# Fitting an antibody to a phosphopantetheine-binding protein

The site on this Actinomycetes phosphopantetheine-binding protein poses a mixed chemical problem: a greasy helix face lies among acidic side chains. A binder has to exclude water from the hydrocarbon while leaving nearby charges either solvated or paired. All structures and binding effects described here are computed, and none has been tested by experiment.

Target sequence: MSPAPADTIAELKTWLADRAPEIDDDTDLNDVLEDSLAFIELLVRVETLRGIPIDSALIDLENFRTLTRIRDNFFSVESERT

Starting antibody Fv: VH: QVQLQESGPGLVKPSETLSLTCTVSGGSINSEEYLWGWIRQPPGKGLEWIGSIYYRGYTFYNPSLKSRVTISVDTSKNQFSLKMNSMTAADTAVYYCARQDLQRVGGRIRSSYNYFDYWGQGTLVTVSS VL: QSALTQPPSVSGAPGQRVAISCTGSSANIGARKYVHWYQQLPRTAPKLLIYGNSNRPSGVPDRFSGSQSGTSASLVITGLQPEDEADYFCQSTGNMFTPGVFGTGTKVTVL

The predicted pose of the binder on its target:
Amino acid sequence: MSPAPADTIAELKTWLADRAPEIDDDTDLNDVLEDSLAFIELLVRVETLRGIPIDSALIDLENFRTLTRIRDNFFSVESERT
Amino acid sequence: QVQLQESGPGLVKPSETLSLTCTVSGGSINSEEYLWGWIRQPPGKGLEWIGSIYYRGYTFYNPSLKSRVTISVDTSKNQFSLKMNSMTAADTAVYYCARQDLQRVGGRIRSSYNYFDYWGQGTLVTVSS
Amino acid sequence: QSALTQPPSVSGAPGQRVAISCTGSSANIGARKYVHWYQQLPRTAPKLLIYGNSNRPSGVPDRFSGSQSGTSASLVITGLQPEDEADYFCQSTGNMFTPGVFGTGTKVTVL
Repeated sequence: MSPAPADTIAELKTWLADRAPEIDDDTDLNDVLEDSLAFIELLVRVETLRGIPIDSALIDLENFRTLTRIRDNFFSVESERT
Repeated sequence: QVQLQESGPGLVKPSETLSLTCTVSGGSINSEEYLWGWIRQPPGKGLEWIGSIYYRGYTFYNPSLKSRVTISVDTSKNQFSLKMNSMTAADTAVYYCARQDLQRVGGRIRSSYNYFDYWGQGTLVTVSS
Repeated sequence: QSALTQPPSVSGAPGQRVAISCTGSSANIGARKYVHWYQQLPRTAPKLLIYGNSNRPSGVPDRFSGSQSGTSASLVITGLQPEDEADYFCQSTGNMFTPGVFGTGTKVTVL
């Protein structure tokens, strides 16, 4: 069962706290995640929260730029069908 | 120990697609510790990173090339591949595959080095009629 | 993302010291951003020479050393030898989307 979108954002913020304390949902993550390892760990975390793999065609900067975009692209009712 | 070997055609016609494969031996491509990269070098010029791939399929591309580059991985064959569309004479270069080490640094702050520690021997790709 | 700038060439006599600069910006050299160096002998693949600013892989002689200060890095070769004649490239850690930024390259000539 997929978590509710608001719960997903809260979990991602908690996970990000060591790297980016006090971020909001529209903070540009490119400004706070400084290297590829941090991004890979974010991708793995998003897959874990989804319970299904991310389509590799959807892995790009704009889909992961903010927590809001991650929610909308990967945790909304429409995204759960892909 | 770990060895990388490029394979593919050495001659490509203008406007066609380059297709190269890198075969990894002496180690597994299915690893959390590495990215697998493509780098090219025009004759007499510098190195240009094309892109890298994580074994789960996550790709990283040079923005200047992204529109015509696709990198893929086949963990069952221990291989990763490069496709580059719309080749021109300016794309004539030696193409290298290389292992990119994600070695962690900084303890709680998870930084990575991202250096390229093992390289293939390179393959010259000439774009000519 | 900007390329890292290196002088096109440096030269020295055998036994001398040469230094190669690698100049970037705060986006690619600085806190938690690391510089690596590669030696490329003629008609061969590049070889990792220095990683993480100053670390030498096994088999690299200690006459090669690296350092970083501000938005610049430096590779120093002491006791220059004829076999050190090669191209040298720096590379930065990059950022989360571009983990592979190379410098413009420096040819070292041994006189």

Numbering runs sequentially along each chain, without an antibody numbering scheme. Each candidate is made from the best design so far and compared with it.

## The helix face and its flanks

Heavy-chain Phe60 rests against target Phe39 and Ile40. Does F60A compromise predicted binding? Yes, severely. The variant cannot be placed reliably, but trimming a ring to a methyl group plausibly leaves those hydrophobic side chains uncovered.

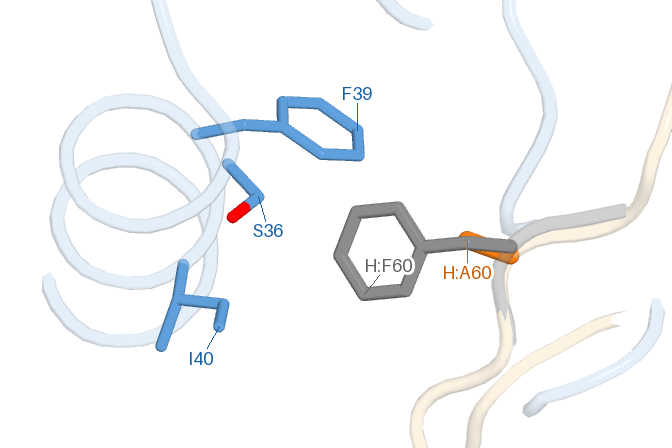
Heavy-chain F60A is overlaid on the earlier pose, with the old side chain gray, the new one orange, and target Ser36, Phe39 and Ile40 blue. Only one of the repeated predictions is pictured each time, with dashes for its possible hydrogen bonds; the text follows the consensus of the predictions, so the two can differ.

Heavy-chain Arg110 forms a salt bridge with target Glu41 and a backbone hydrogen bond with the like-charged target Arg19, while light-chain Phe97 touches target Phe39 and Leu61. How does heavy-chain R110Y + light-chain F97V stack up against the best design so far? It is predicted to fall behind. The tyrosine lies against target Arg19, and the valine meets target Ser36, Phe39 and Ile40. The antibody shifts, giving up contacts with target Leu37 and Val44. Either the missing salt bridge or the smaller light-chain residue could be responsible.

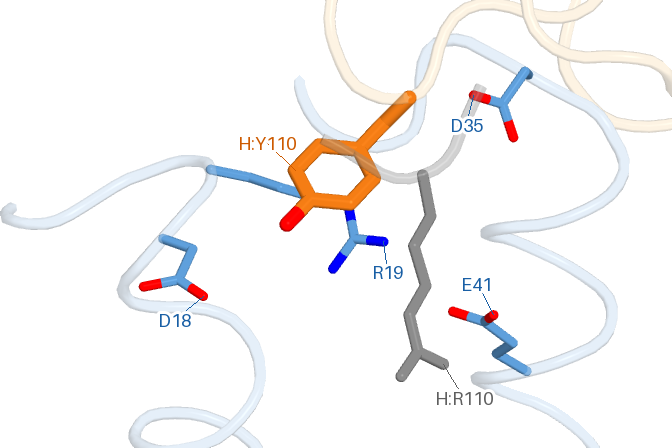
Heavy-chain R110Y is shown with target Asp18, Arg19, Asp35 and Glu41.

Light-chain Met96 lies among target Leu29, Asn30, Leu33, Asp35 and Phe39. Could M96I weaken the interaction? Unlikely; it is expected to stay similar. Isoleucine covers much the same patch and adds a backbone hydrogen bond to target Ser36, while heavy-chain Arg110 loses its bond to target Arg19. These changes may cancel, and the starting design stays.

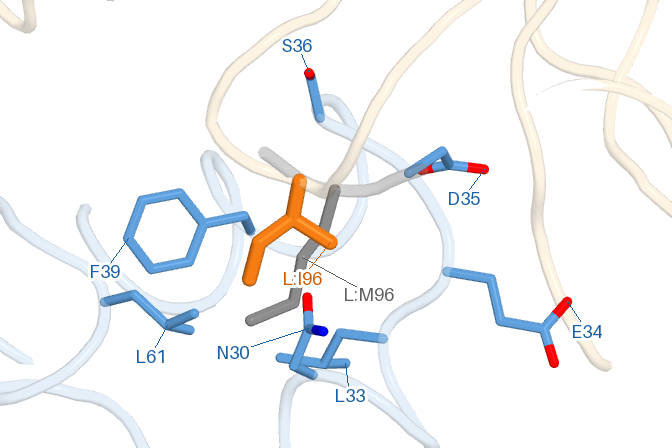
Light-chain M96I is shown with target Asn30, Leu33, Asp35, Ser36 and Phe39.

## CDR-H2 and the surrounding loops

Heavy-chain Arg56 leans on target Val44 and pairs with target Glu47. What is the expected outcome of R56H? Probably diminished binding. No dependable pose emerges, but histidine is shorter and mostly uncharged, so it would likely be a poorer partner for the carboxylate.

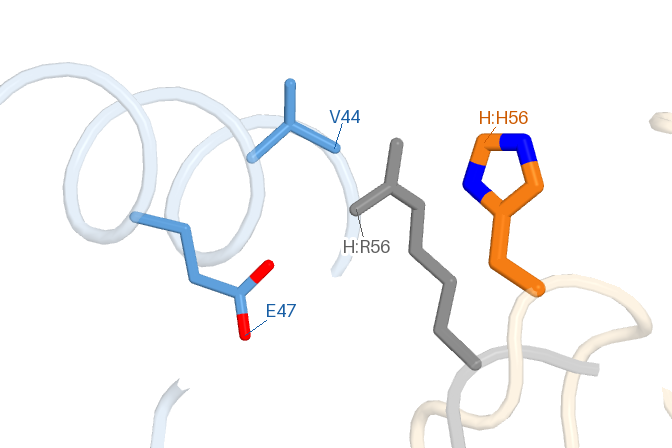
Heavy-chain R56H is shown with target Val44 and Glu47.

Heavy-chain Phe60 covers target Phe39 and Ile40, and heavy-chain Leu102 grazes target Ser36, Leu37 and Ile40. Would the F60Y + L102V variant bind more weakly or more strongly? Much more weakly, the prediction says. Its contacts are uncertain. Tyrosine's hydroxyl may be costly to bury here, though the shorter valine could also contribute.

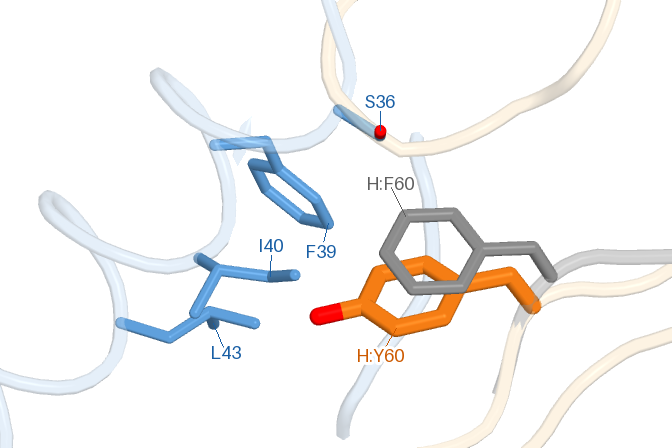
Heavy-chain F60Y is overlaid on the earlier pose beside target Ser36, Phe39, Ile40 and Leu43.

Heavy-chain F60V + light-chain G94S replaces that same ring, along with a glycine that just reaches target Glu34. Does this pair compromise predicted binding? Yes, by a wide margin. The geometry is unresolved and the swaps cannot be separated, but the result fits the idea that valine, like alanine, cannot fill the ring's space.

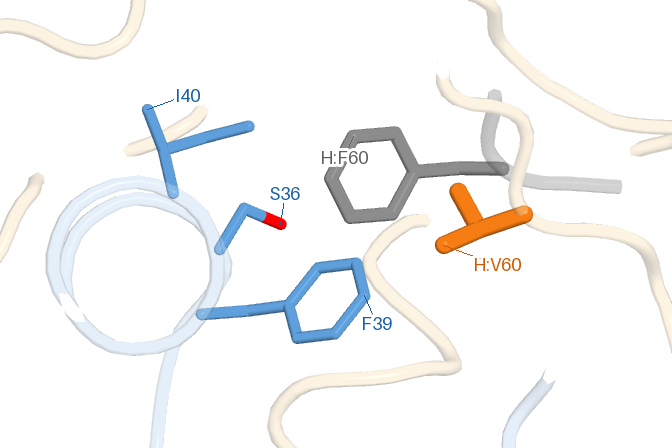
Heavy-chain F60V is shown with target Ser36, Phe39 and Ile40.

Heavy-chain Tyr54 sits on target Ile40. How does Y54W compare with the best design so far? It trails in computed binding. Tryptophan reaches both Ile40 and Val44 on the target, but heavy-chain Arg56 loses target Val44 and light-chain Met96 loses target Asn30. The larger ring may gain its contact at other residues' expense.

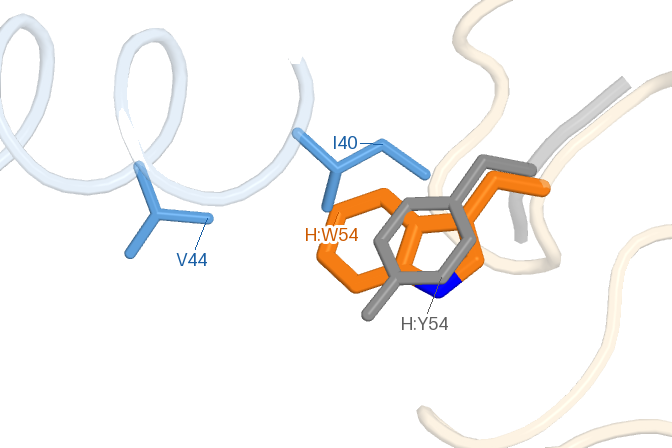
Heavy-chain Y54W is shown with target Ile40 and Val44.

Heavy-chain Arg56 and Arg110 pair with target Glu47 and Glu41, respectively, and light-chain Phe97 meets target Phe39 and Leu61. Could heavy-chain R56K + heavy-chain R110Y + light-chain F97V weaken the interaction? Yes, it is predicted to. With no trustworthy structure, and with the latter two swaps already unfavorable together, this candidate says little about lysine itself.

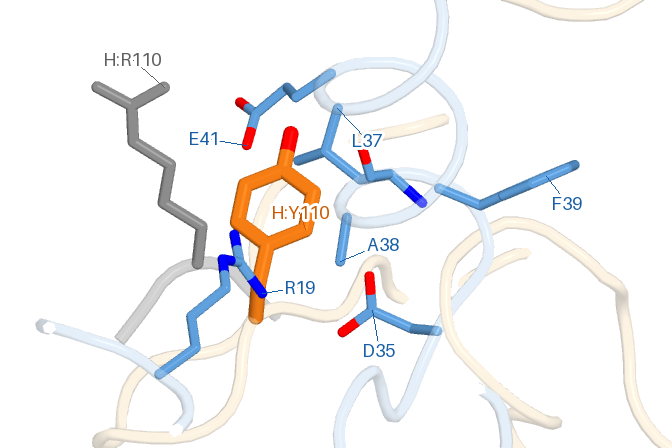
Heavy-chain R110Y is overlaid on the earlier pose near target Arg19, Asp35, Leu37 and Glu41.

Heavy-chain Tyr58 touches target Leu43 and Ile59 and hydrogen-bonds to target Glu47, while heavy-chain Leu102 and Ser111 skim the area around target Leu37. What is the expected outcome of Y58Q + L102I + S111K? Probably weaker binding. The new contacts cannot be assigned with confidence. Loss of the aromatic surface is one possible cause among the three changes.

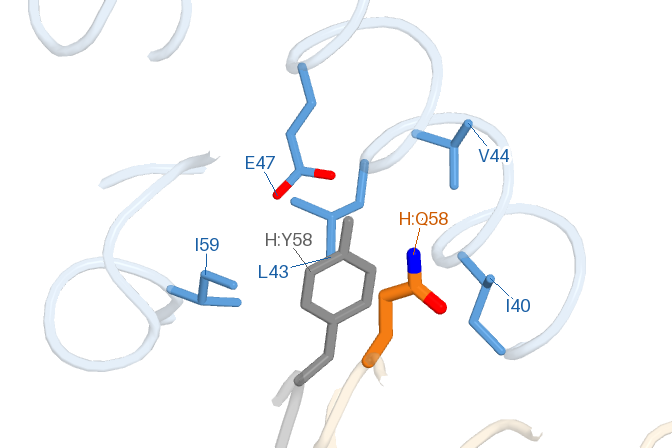
Heavy-chain Y58Q is shown with target Ile40, Leu43, Val44, Glu47 and Ile59.

Heavy-chain Y58W + I109P replaces that same tyrosine and an isoleucine with no lasting target contact. Would this variant bind more weakly or more strongly? More strongly, according to the prediction. Tryptophan gives up the hydrogen bond to target Glu47 but spreads across target Ile40, Leu43, Val44 and Ile59, while proline settles against target Asp18 and Arg19. Light-chain Asn95 also gains target Asn30, and heavy-chain Arg56 leaves target Val44. Broader hydrophobic cover and a stiffer CDR-H3 may each help. Both swaps are carried forward.

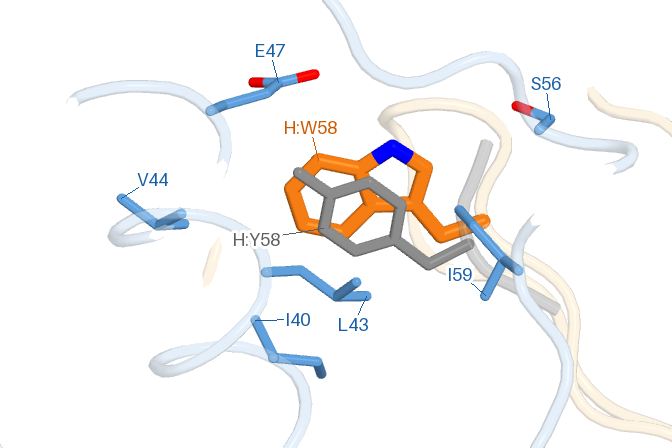
Heavy-chain Y58W is shown with target Ile40, Leu43, Val44, Glu47 and Ile59.

Heavy-chain Gly57 only brushes target Ser56. Does G57V compromise predicted binding relative to the best design so far? Yes, it does. Valine makes a backbone hydrogen bond to that serine, and new contacts form with target Leu43 and Phe64, but heavy-chain Phe60 and light-chain Pro99 both leave target Ser36. A branched residue may distort a turn that suits glycine.

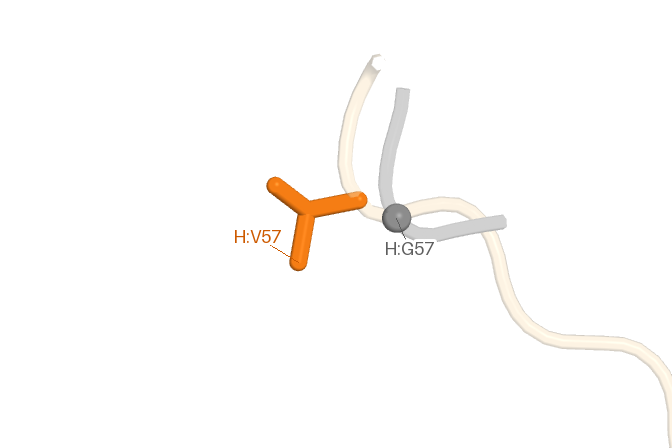
Heavy-chain G57V is shown with no target residue near enough to draw.

## CDR-L3, CDR-H3 and their neighbors

Light-chain Phe97 now contacts target Phe39, Asp60 and Leu61. How does F97M stack up against the best design so far? It comes out ahead in modeled binding. Methionine keeps target Phe39 and Leu61 but no longer presses on target Asp60, and heavy-chain Gly57 gains a backbone hydrogen bond to target Ser56. A long, flexible side chain may fit this hydrophobic patch without crowding the acid. The swap is kept.

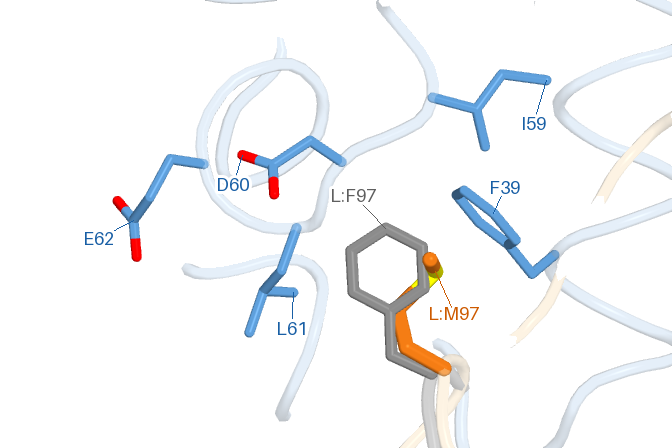
Light-chain F97M is shown with target Phe39, Ile59, Asp60, Leu61 and Glu62.

Heavy-chain Arg110 bonds with target Arg19 and Glu41, heavy-chain Asn114 hydrogen-bonds to target Ser36, and light-chain Met96 touches target Asn30, Leu33 and Phe39. Could heavy-chain R110Y + heavy-chain N114L + light-chain M96I weaken the interaction? Unlikely; the combination is predicted to strengthen it.

The tyrosine and leucine make only glancing contacts. Isoleucine lies against target Leu33, Asp35 and Phe39, with a backbone hydrogen bond to target Ser36, and heavy-chain Leu102 takes over from heavy-chain Arg104 on target Leu37. Given the lost polar bonds, the contacts do not readily explain the gain. Light-chain M96I is neutral alone in the starting design, so the other swaps or the altered background may matter. All three are carried forward.

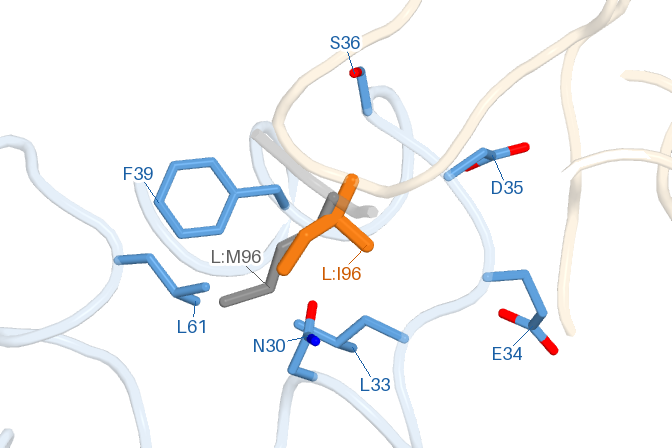
Light-chain M96I is shown with target Asn30, Leu33, Asp35, Ser36 and Phe39.

Heavy-chain Arg56 pairs with target Glu47, heavy-chain Pro109 rests on target Asp18 and Arg19, and light-chain Ile96 covers target Leu33, Asp35 and Phe39. What is the expected outcome of heavy-chain R56N + heavy-chain P109G + light-chain I96Y? Probably diminished binding. The tyrosine extends to target Asn30 and Leu61 and hydrogen-bonds to the backbone of target Phe64. However, neither new heavy-chain residue holds a steady contact, and light-chain Lys33 loses its bond to target Glu34. The losses seem to outweigh the gains.

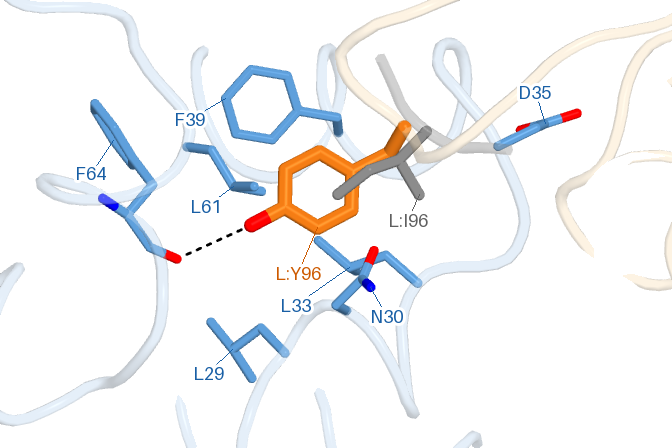
Light-chain I96Y is shown with target Asn30, Leu33, Phe39, Leu61 and Phe64.

Heavy-chain Phe60 sits against target Ser36, Phe39 and Ile40, while heavy-chain Ser111 and light-chain Asn95 lightly touch the stretch around target Asp35. Would heavy-chain F60Y + heavy-chain S111D + light-chain N95D bind more weakly or more strongly? Far more weakly, by the computed estimate. Tyrosine retains the ring's contacts and hydrogen-bonds to the backbone of target Ser36, but light-chain Pro99 loses that serine. Heavy-chain Asp111 lies near target Asp35, and light-chain Asp95 makes little contact. Repulsion from the acidic surface, crowding by the hydroxyl, or both could explain the drop.

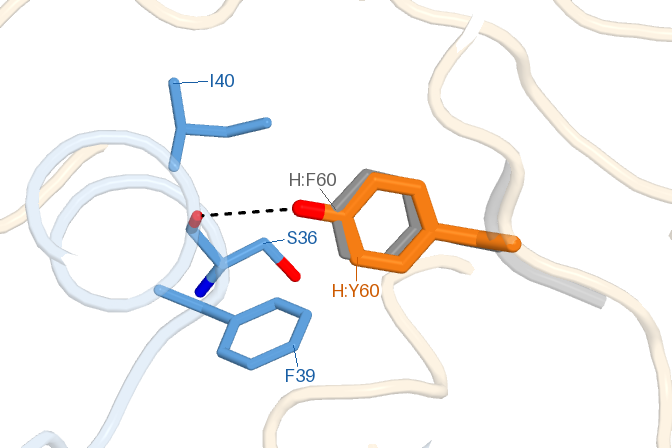
Heavy-chain F60Y is shown with target Ser36, Phe39 and Ile40.

Heavy-chain Ser111 grazes target Asp35 and Leu37, and light-chain Thr93 leans on target Asp35. Does heavy-chain S111A + light-chain T93H compromise predicted binding? No, it roughly matches the best design so far. Both replacements reproduce the old contacts, suggesting some tolerance at these positions. Neither is adopted.

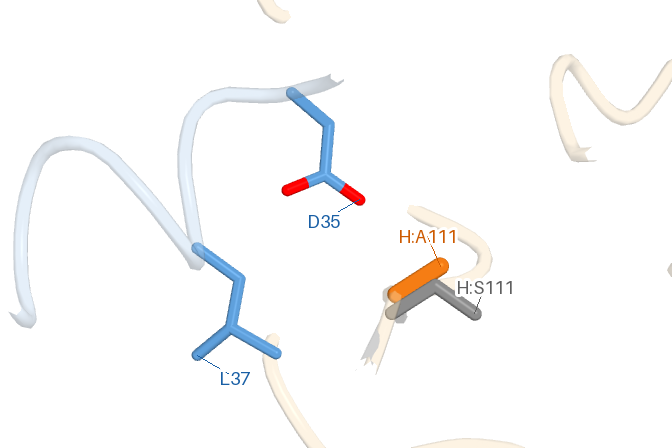
Heavy-chain S111A is shown with target Asp35 and Leu37.

## The whole interface

The best design overall carries heavy-chain Y58W + I109P + R110Y + N114L and light-chain M96I + F97M. It is predicted to bind far better than the starting antibody, and its interface is modeled with confidence.

Final sequence: VH: QVQLQESGPGLVKPSETLSLTCTVSGGSINSEEYLWGWIRQPPGKGLEWIGSIYYRGWTFYNPSLKSRVTISVDTSKNQFSLKMNSMTAADTAVYYCARQDLQRVGGRPYSSYLYFDYWGQGTLVTVSS VL: QSALTQPPSVSGAPGQRVAISCTGSSANIGARKYVHWYQQLPRTAPKLLIYGNSNRPSGVPDRFSGSQSGTSASLVITGLQPEDEADYFCQSTGNIMTPGVFGTGTKVTVL

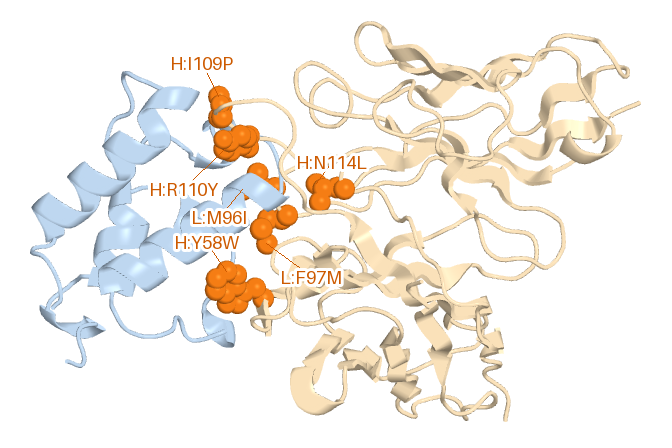
The final complex shows the target in pale blue and the binder in pale orange, with side chains that differ from the start as orange spheres.

The predictions favor an aromatic core over target Phe39, Ile40, Leu43 and Val44, supplied by heavy-chain Tyr54, Trp58 and especially Phe60, since every candidate that replaces it fares far worse. Beside that core, they favor flexible light-chain Met97 on target Phe39 and Leu61, and isoleucine or methionine at light-chain position 96. Heavy-chain Leu102 and Pro109 extend the cover, although the proline's benefit cannot be separated from the tryptophan's.

Around the rim, the favored design meets acids with positive charges: heavy-chain Arg56, Lys66 and Arg104 pair with target Glu47, Asp60 and Glu41, respectively, and light-chain Arg32 pairs with target Glu34. The salt bridge from heavy-chain position 110 appears dispensable in a suitable combination.

In the heavy chain, the predictions argue against shrinking Phe60, enlarging Tyr54, replacing Arg56 with histidine or putting valine in place of Gly57. More tentatively, because the evidence comes from combined swaps, they disfavor tyrosine at heavy-chain position 60, valine at light-chain position 97, and added negative charge near target Asp35.